A leucine in a helix, about a turn from both a histidine and a lysine, is the landmark of this site on small ribosomal subunit protein bS16 from Sorangium cellulosum. The binder is a nanobody. All structures and binding effects described here are computational predictions, with no experimental measurements behind them.

Target sequence: MAVHIRLARAGTKKTPFYRIVVADQRSPRGGRFIERLGTYDPRRTEIRLDVPRVRHWISNGAQPTHTVALLLKHPGLAQAAAPADAAK

Starting nanobody: QVQLVESGGGLVQAGGTLKLSCAASGSIDNIVAEAWYRQAPGKQRELVASIFGTTWLIYADSVKGRFTISKDNAENTLYLRMNSLKPEDTAVYYCKADKQEGDEEEEYWGQGTQVTVSS

This is the structural model for those sequences.
Amino acid sequence: MAVHIRLARAGTKKTPFYRIVVADQRSPRGGRFIERLGTYDPRRTEIRLDVPRVRHWISNGAQPTHTVALLLKHPGLAQAAAPADAAK
Amino acid sequence: QVQLVESGGGLVQAGGTLKLSCAASGSIDNIVAEAWYRQAPGKQRELVASIFGTTWLIYADSVKGRFTISKDNAENTLYLRMNSLKPEDTAVYYCKADKQEGDEEEEYWGQGTQVTVSS
């Protein structure tokens, strides 16, 4: 039961908008997902990400896709990929 | 489908500058990330720099302060400006684009361009 953090297409064919979501690898049907973690709006050049929730899911074994992994390498988001036990 | 064509490689002396280009064509809507990778002989391909969207820049530690990634959206061209080149930067440089089609990710790679830095 692999859980992935991936982009999910929203918006229209000519005006794409993306959600960043947690989804079961085996259930891509109809774009269903477990939780929305953020959005990417290419028209506004905006990325919004719920860093605490991303950290939670990664600490529980969620696997980012290639695109999300690149996003998470950004310096402002690097902590989102770290285990959640840093607050000791 | 996306076509990526790199150019701008060549032979340069240490301390020199090169600017690589990667022209994108075809179905280029929904490209969400673009990157430069390099592969030296006998080594694994490694990330050099990446841009997500227009403002999210990532650099490998070995190139920070020397290389600059940028994109010209009007020309659909990704650039890598390489300053203060070192022999260690010698590699084939590859352009990559990540395209999001619905819920699927597609990777597209260019053919590579050789950069050789002599002492």

Numbering runs sequentially along each chain and follows no antibody scheme. Every edit is in the nanobody, and each mutant is built from and compared with the incumbent, the best design so far. The first incumbent is the starting sequence, which has no reliably modelled position on the target.

D98Y, in CDR3, is predicted to strengthen binding greatly. The nanobody now takes up a defined pose, with Tyr98 against target His66 and Leu70. An aromatic ring can cover these helix side chains in a way that a short, charged aspartate cannot, which probably explains the gain. This mutant becomes the incumbent.

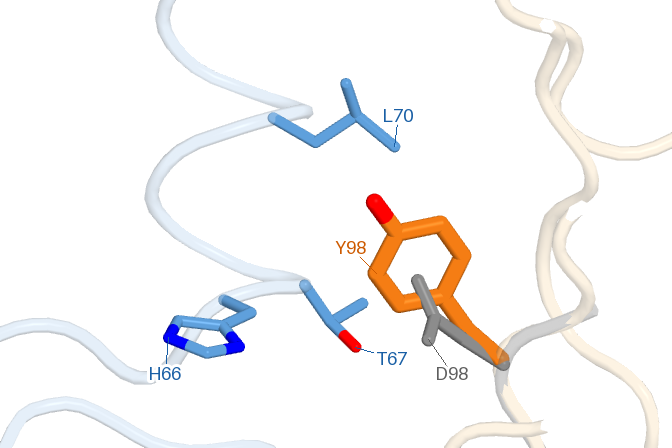
D98Y beside target His66, Thr67 and Leu70, with the old side chain gray, the new one orange and target residues blue. Only one of the repeated predictions is pictured each time, with dashes for its possible hydrogen bonds; the text counts only contacts that most of the models share.

A33V, in CDR1, is predicted to impair binding. Ala33 only grazes target Leu70, whereas valine presses on both Thr67 and Leu70. Although binder Glu105 gains hydrogen bonds to target His66, binder Ser50 and Ile58 lose Leu70, and the backbone of binder Val32 loses its hydrogen bond to target Tyr40. The extra bulk seems to displace its neighbours.

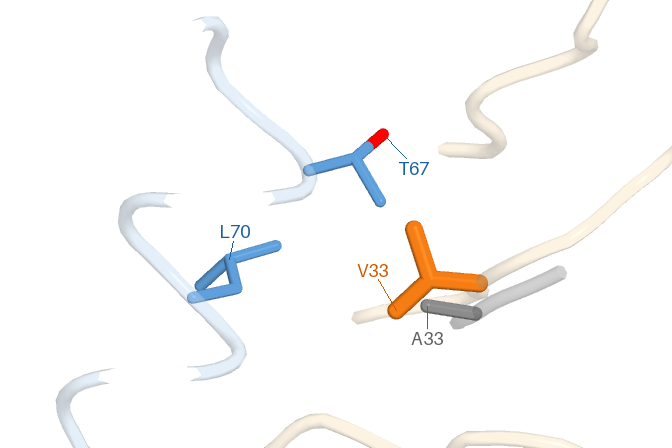
A33V with target Thr67 and Leu70.

When A33V is combined with W56P in CDR2, the modelled interaction gets much weaker. No dependable pose remains. In the incumbent, Trp56 lies against target Ile47, Leu71, His74 and Leu77, a largely hydrophobic patch that proline is too small to cover. Losing that ring plausibly adds to the cost of the valine.

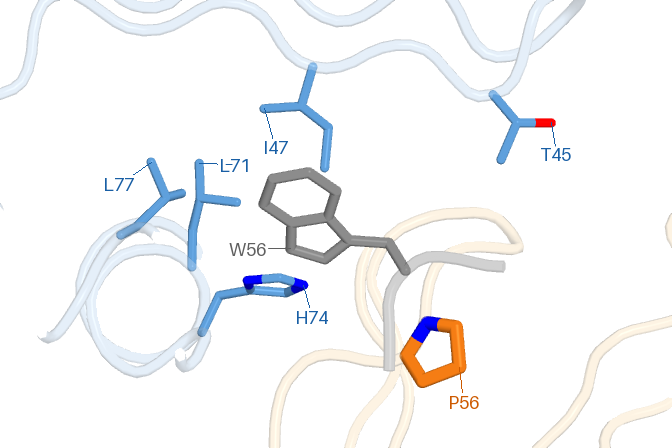
W56P with target Ile47, Leu71, His74 and Leu77.

Pairing A33V with E104Y in CDR3 is predicted to weaken binding sharply. Tyrosine cannot keep the salt bridge from Glu104 to target Arg29, and valine may again crowd the helix. With the nanobody's placement uncertain, contacts cannot show why the pair fares worse than A33V alone.

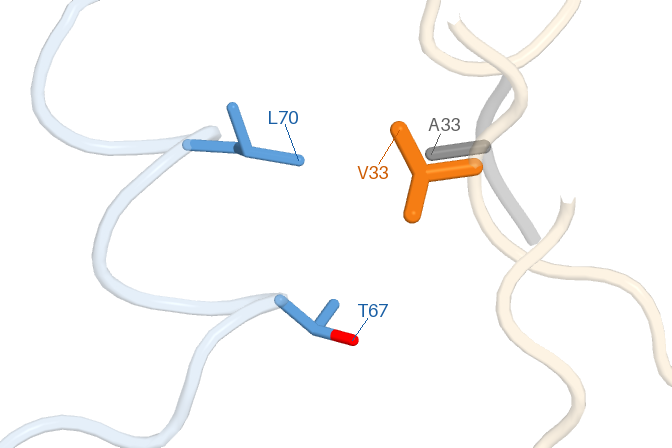
A33V, from the pairing with E104Y, near target Thr67 and Leu70.

F52T in CDR2, together with E104Y, is predicted to impair binding severely. Phe52 reaches across target Tyr40, Ile47, Thr67, Leu70 and Leu71, while the small, polar threonine keeps only Leu71. Tyr104 finds no stable partner, and the backbone bond from binder Val32 to target Tyr40 disappears. A hydrophobic hollow left underfilled is a likely cause, though the edits are not separated here.

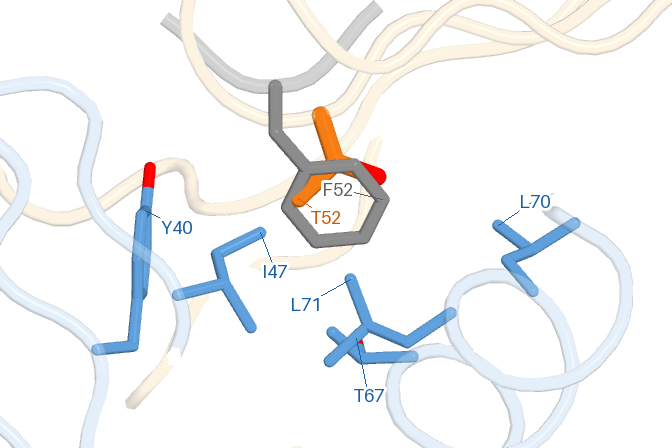
F52T among target Tyr40, Ile47, Thr67, Leu70 and Leu71.

With S50W in CDR2 and E105N in CDR3, the modelled interaction gets far weaker. The mutant has no trustworthy pose. Ser50 sits against target Leu70, where tryptophan may not fit. Glu105 hydrogen bonds to target Thr65 and Thr67, including the Thr67 backbone. A carboxylate suits the exposed amides at the start of a helix, and asparagine is shorter and uncharged. Either edit could be responsible.

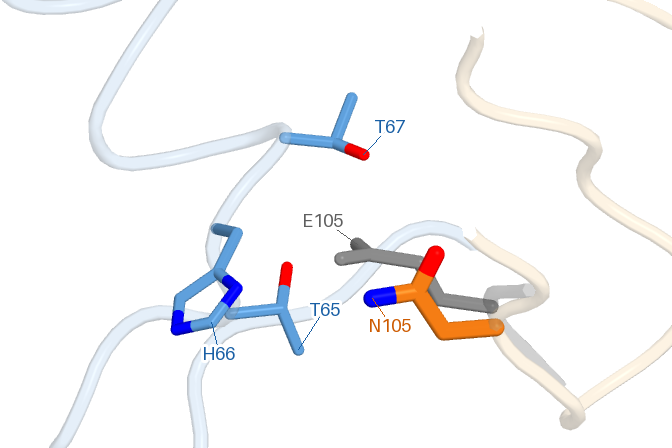
E105N, laid onto the incumbent's pose, by target Thr65, His66 and Thr67.

S50L in CDR2 plus G102M in CDR3 is predicted to weaken binding greatly. The model again fails to place the nanobody with confidence. Leucine, like tryptophan, adds bulk beside target Leu70. Gly102 makes a backbone-to-backbone hydrogen bond with target Arg9, which may depend on glycine's flexibility. Neither explanation is tested alone.

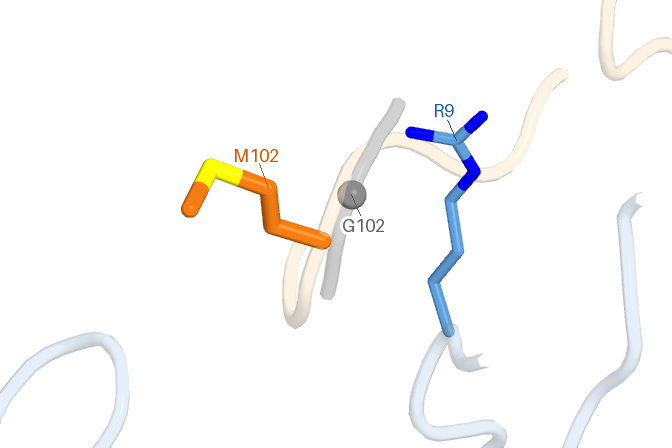
G102M next to target Arg9.

E104Y by itself leaves predicted binding about the same. The salt bridge and packing with target Arg29 are gone, and the tyrosine forms no lasting contact. That bridge therefore looks dispensable in this background, which points to F52T as the larger problem in their earlier pairing. The incumbent stays.

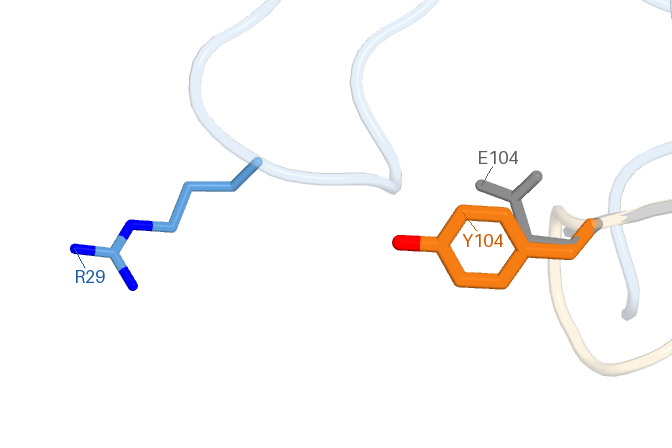
E104Y with target Arg29.

W56P by itself is predicted to impair binding heavily. Of the tryptophan's target partners Ile47, Leu71, His74 and Leu77, proline merely brushes His74. Binder Leu57 picks up Leu71 and His74, but other contacts slip, including framework Leu47 on target Leu70 and binder Phe52 on target Thr67. Proline removes a broad ring and constrains the backbone, and both effects may matter.

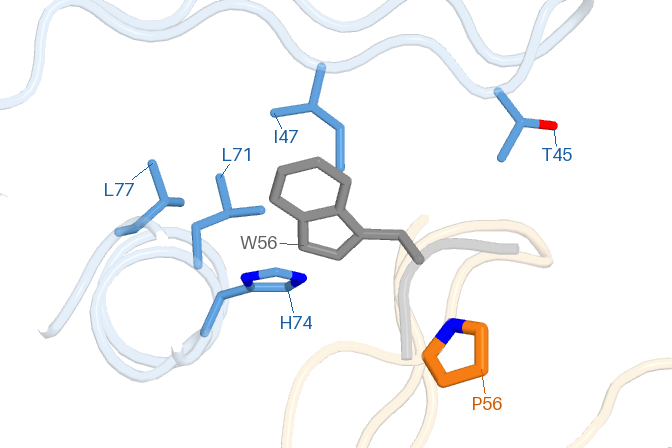
The single edit W56P facing target Ile47, Leu71, His74 and Leu77.

For G53E in CDR2 with D103S in CDR3, the modelled interaction gets much weaker. No convincing pose is found. The Gly53 backbone hydrogen bonds to target Tyr40, a close approach that glutamate might obstruct. Asp103 forms a salt bridge with target Arg6 and hydrogen bonds to the backbone of target Arg9 and Gly30. Serine lacks the charge that suits this basic surface, but the blame cannot be divided.

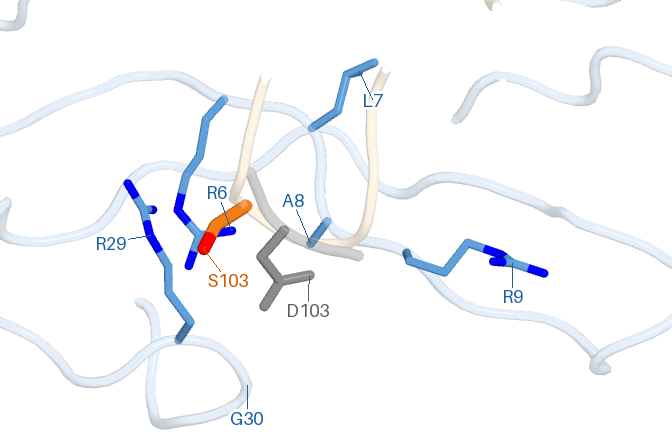
D103S, laid onto the incumbent's pose, near target Arg6, Arg9, Arg29 and Gly30.

I58M, in CDR2, makes little difference to predicted binding. Isoleucine touches target Leu70, Lys73 and His74, and the longer methionine trades Leu70 for Pro75. One nonpolar contact apparently compensates for another at this end of the helix. The edit is not carried forward.

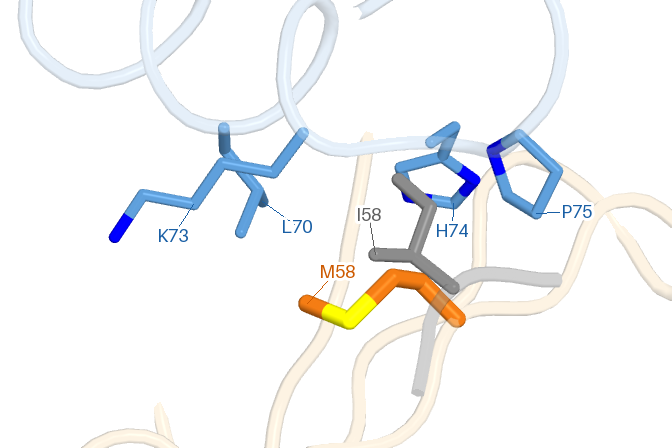
I58M with target Leu70, Lys73, His74 and Pro75.

F52I with E104Y is predicted to weaken binding. Isoleucine retains target Ile47, Leu70 and Leu71 but loses Tyr40 and Thr67, while Tyr104 rests on target Arg29 without a salt bridge. Binder Val32 also loses its backbone bond to Tyr40. The setback is milder than with threonine in the same pairing, suggesting that hydrophobicity helps at position 52 and that the ring's reach helps further.

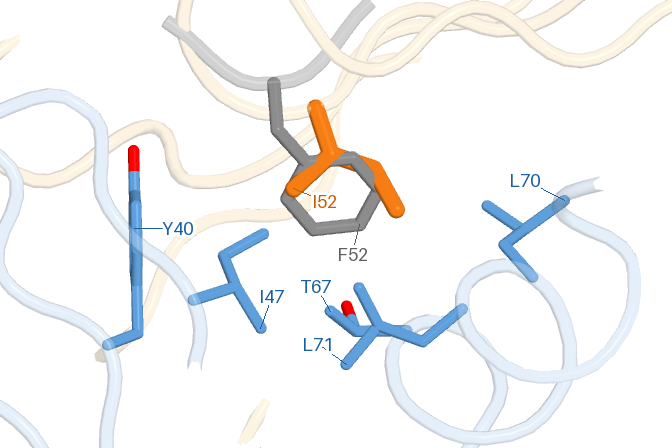
F52I among target Tyr40, Ile47, Thr67, Leu70 and Leu71.

N30D in CDR1, together with E106I in CDR3, is predicted to improve binding. Aspartate preserves the asparagine's hydrogen bond to target Tyr18 and adds a salt bridge to target Arg9. Position 106 has no persistent target contact before or after, though its neighbour Glu105 gains a hydrogen bond to the backbone of target His66. The salt bridge is an appealing explanation, but it is not isolated. Both edits pass into the new incumbent.

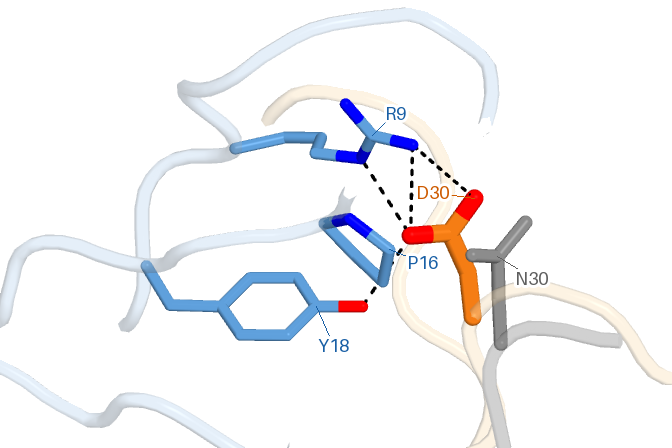
N30D with target Arg9, Pro16 and Tyr18.

D30Y with Y98K is predicted to impair binding severely. The pose becomes unreliable. Tyrosine at position 30 cannot form the salt bridge to target Arg9, and lysine at 98 puts a flexible, charged chain where a ring covered target His66, Thr67 and Leu70. Both losses could contribute.

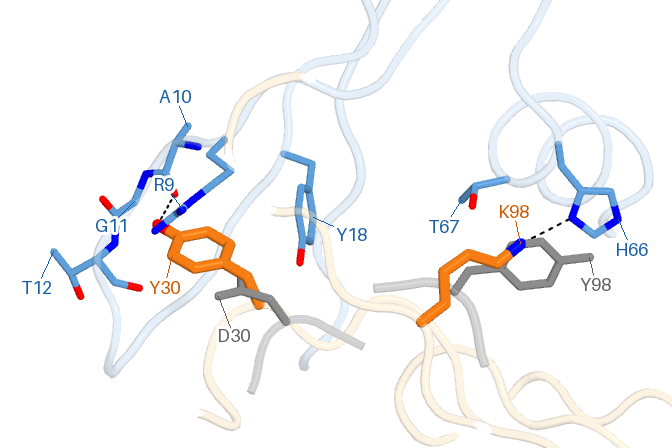
D30Y and Y98K with target Arg9, Tyr18, His66 and Thr67.

With D30T and G53S, the modelled interaction gets far weaker. Thr30 makes only glancing contact with target Arg9 and Tyr18, without the salt bridge or hydrogen bond. Ser53 touches target Thr45 but gives up the glycine's backbone bond to Tyr40. Even these small side chains seem to disturb the polar contacts, though their separate costs are unknown.

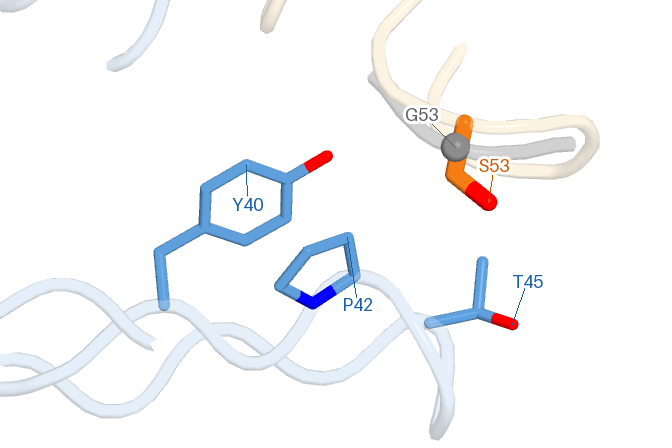
G53S near target Tyr40, Pro42 and Thr45.

Y98D, which restores the starting residue, is predicted to weaken binding greatly. Aspartate hydrogen bonds to target Thr67, but the ring's packing on His66, Thr67 and Leu70 is lost. This single edit supports the view that covering the helix is worth more here than an added polar bond.

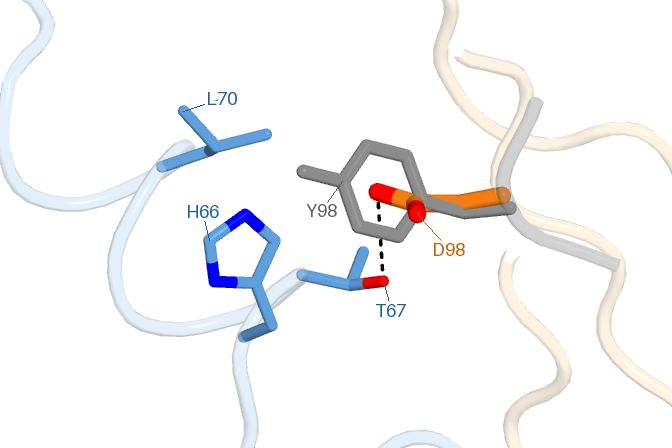
Y98D beside target His66, Thr67 and Leu70.

I58V with E105Y is predicted to impair binding substantially, a large setback. The nanobody has no well-defined placement. Valine shortens the side chain that meets target Leu70, Lys73 and His74. Tyrosine is unlikely to reproduce the hydrogen bonds from Glu105 to target Thr65, Thr67 and the helix backbone. The result echoes the E105N mutant, but each carries a second edit.

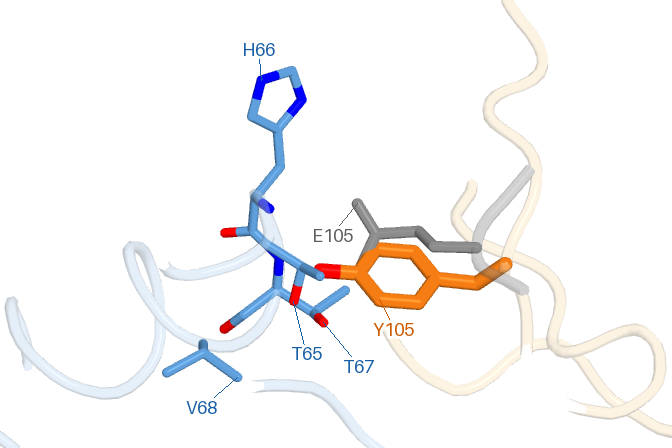
E105Y, laid onto the incumbent's pose, by target Thr65, His66, Thr67 and Val68.

Combining D30Y with F52N makes the modelled interaction much weaker. No credible pose survives. The pair removes the charge facing target Arg9 and puts a polar amide where phenylalanine met target Ile47, Leu70 and Leu71. Either change would fit the earlier losses at these positions.

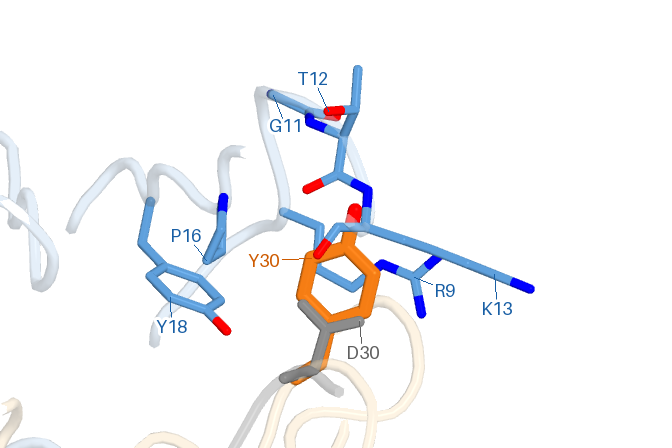
D30Y near target Arg9, Pro16 and Tyr18.

T55V in CDR2, with E107G in CDR3, is predicted to strengthen binding. Valine, like threonine, only skims target Thr45, and glycine gives up the glutamate's hydrogen bond and packing with target His66. Binder Trp56, however, gains a hydrogen bond to the Thr45 backbone and contact with target Glu46. CDR2 may settle more snugly, but the edited residues' own contacts do not explain the gain. Both edits are kept.

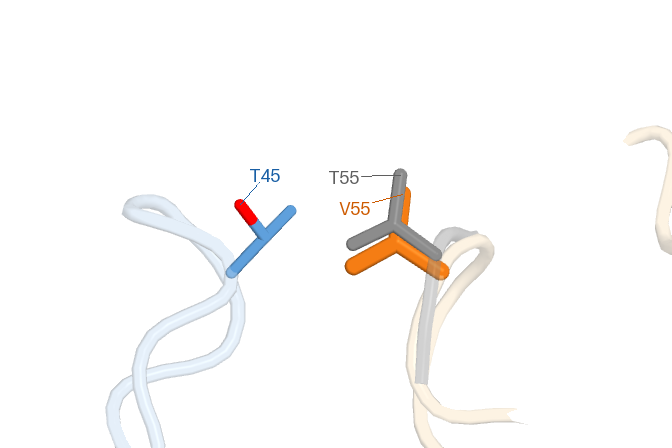
T55V next to target Thr45.

The best design overall carries N30D, T55V, D98Y, E106I and E107G. It is predicted to bind far more strongly than the start, and its interface is modelled with confidence.

Final nanobody: QVQLVESGGGLVQAGGTLKLSCAASGSIDDIVAEAWYRQAPGKQRELVASIFGTVWLIYADSVKGRFTISKDNAENTLYLRMNSLKPEDTAVYYCKAYKQEGDEEIGYWGQGTQVTVSS

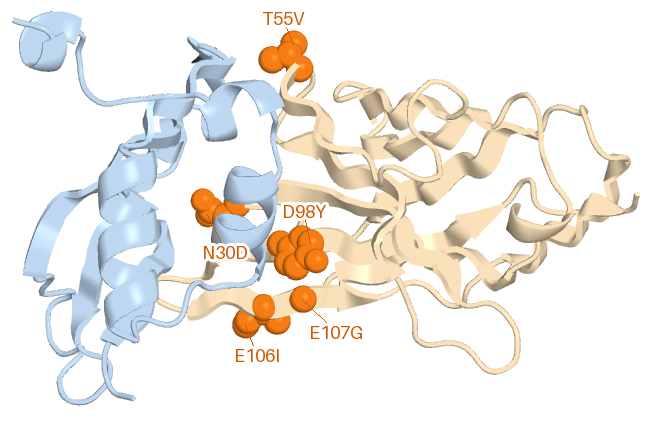
The final complex, with the target pale blue, the nanobody pale orange and side chains that differ from the start as orange spheres.

Against this target, the predictions favor aromatic cover for the helix around Leu70 and the hydrophobic surface beside it. Binder Tyr98 lies over target His66, Thr67 and Leu70, binder Phe52 spans from target Tyr40 and Ile47 to the helix, and binder Trp56 covers target Ile47, His74 and Leu77. Single edits support positions 98 and 56, while the case for 52 rests on pairs. Binder position 58 accepts isoleucine or methionine.

Around this core, the predictions favor acidic side chains with specific partners: binder Asp30 for target Arg9 and Tyr18, Asp103 for target Arg6, and Glu105 for the start of the helix at target Thr65 to Thr67. This evidence comes from paired edits, and not every charge counts, since binder Glu104 can be replaced alone with little predicted change.

The models disfavor extra bulk at binder position 33 and, less certainly, at 50, 53 and 102, where small residues sit close to the target. Above all, they disfavor trading the aromatic rings for small, polar or charged side chains.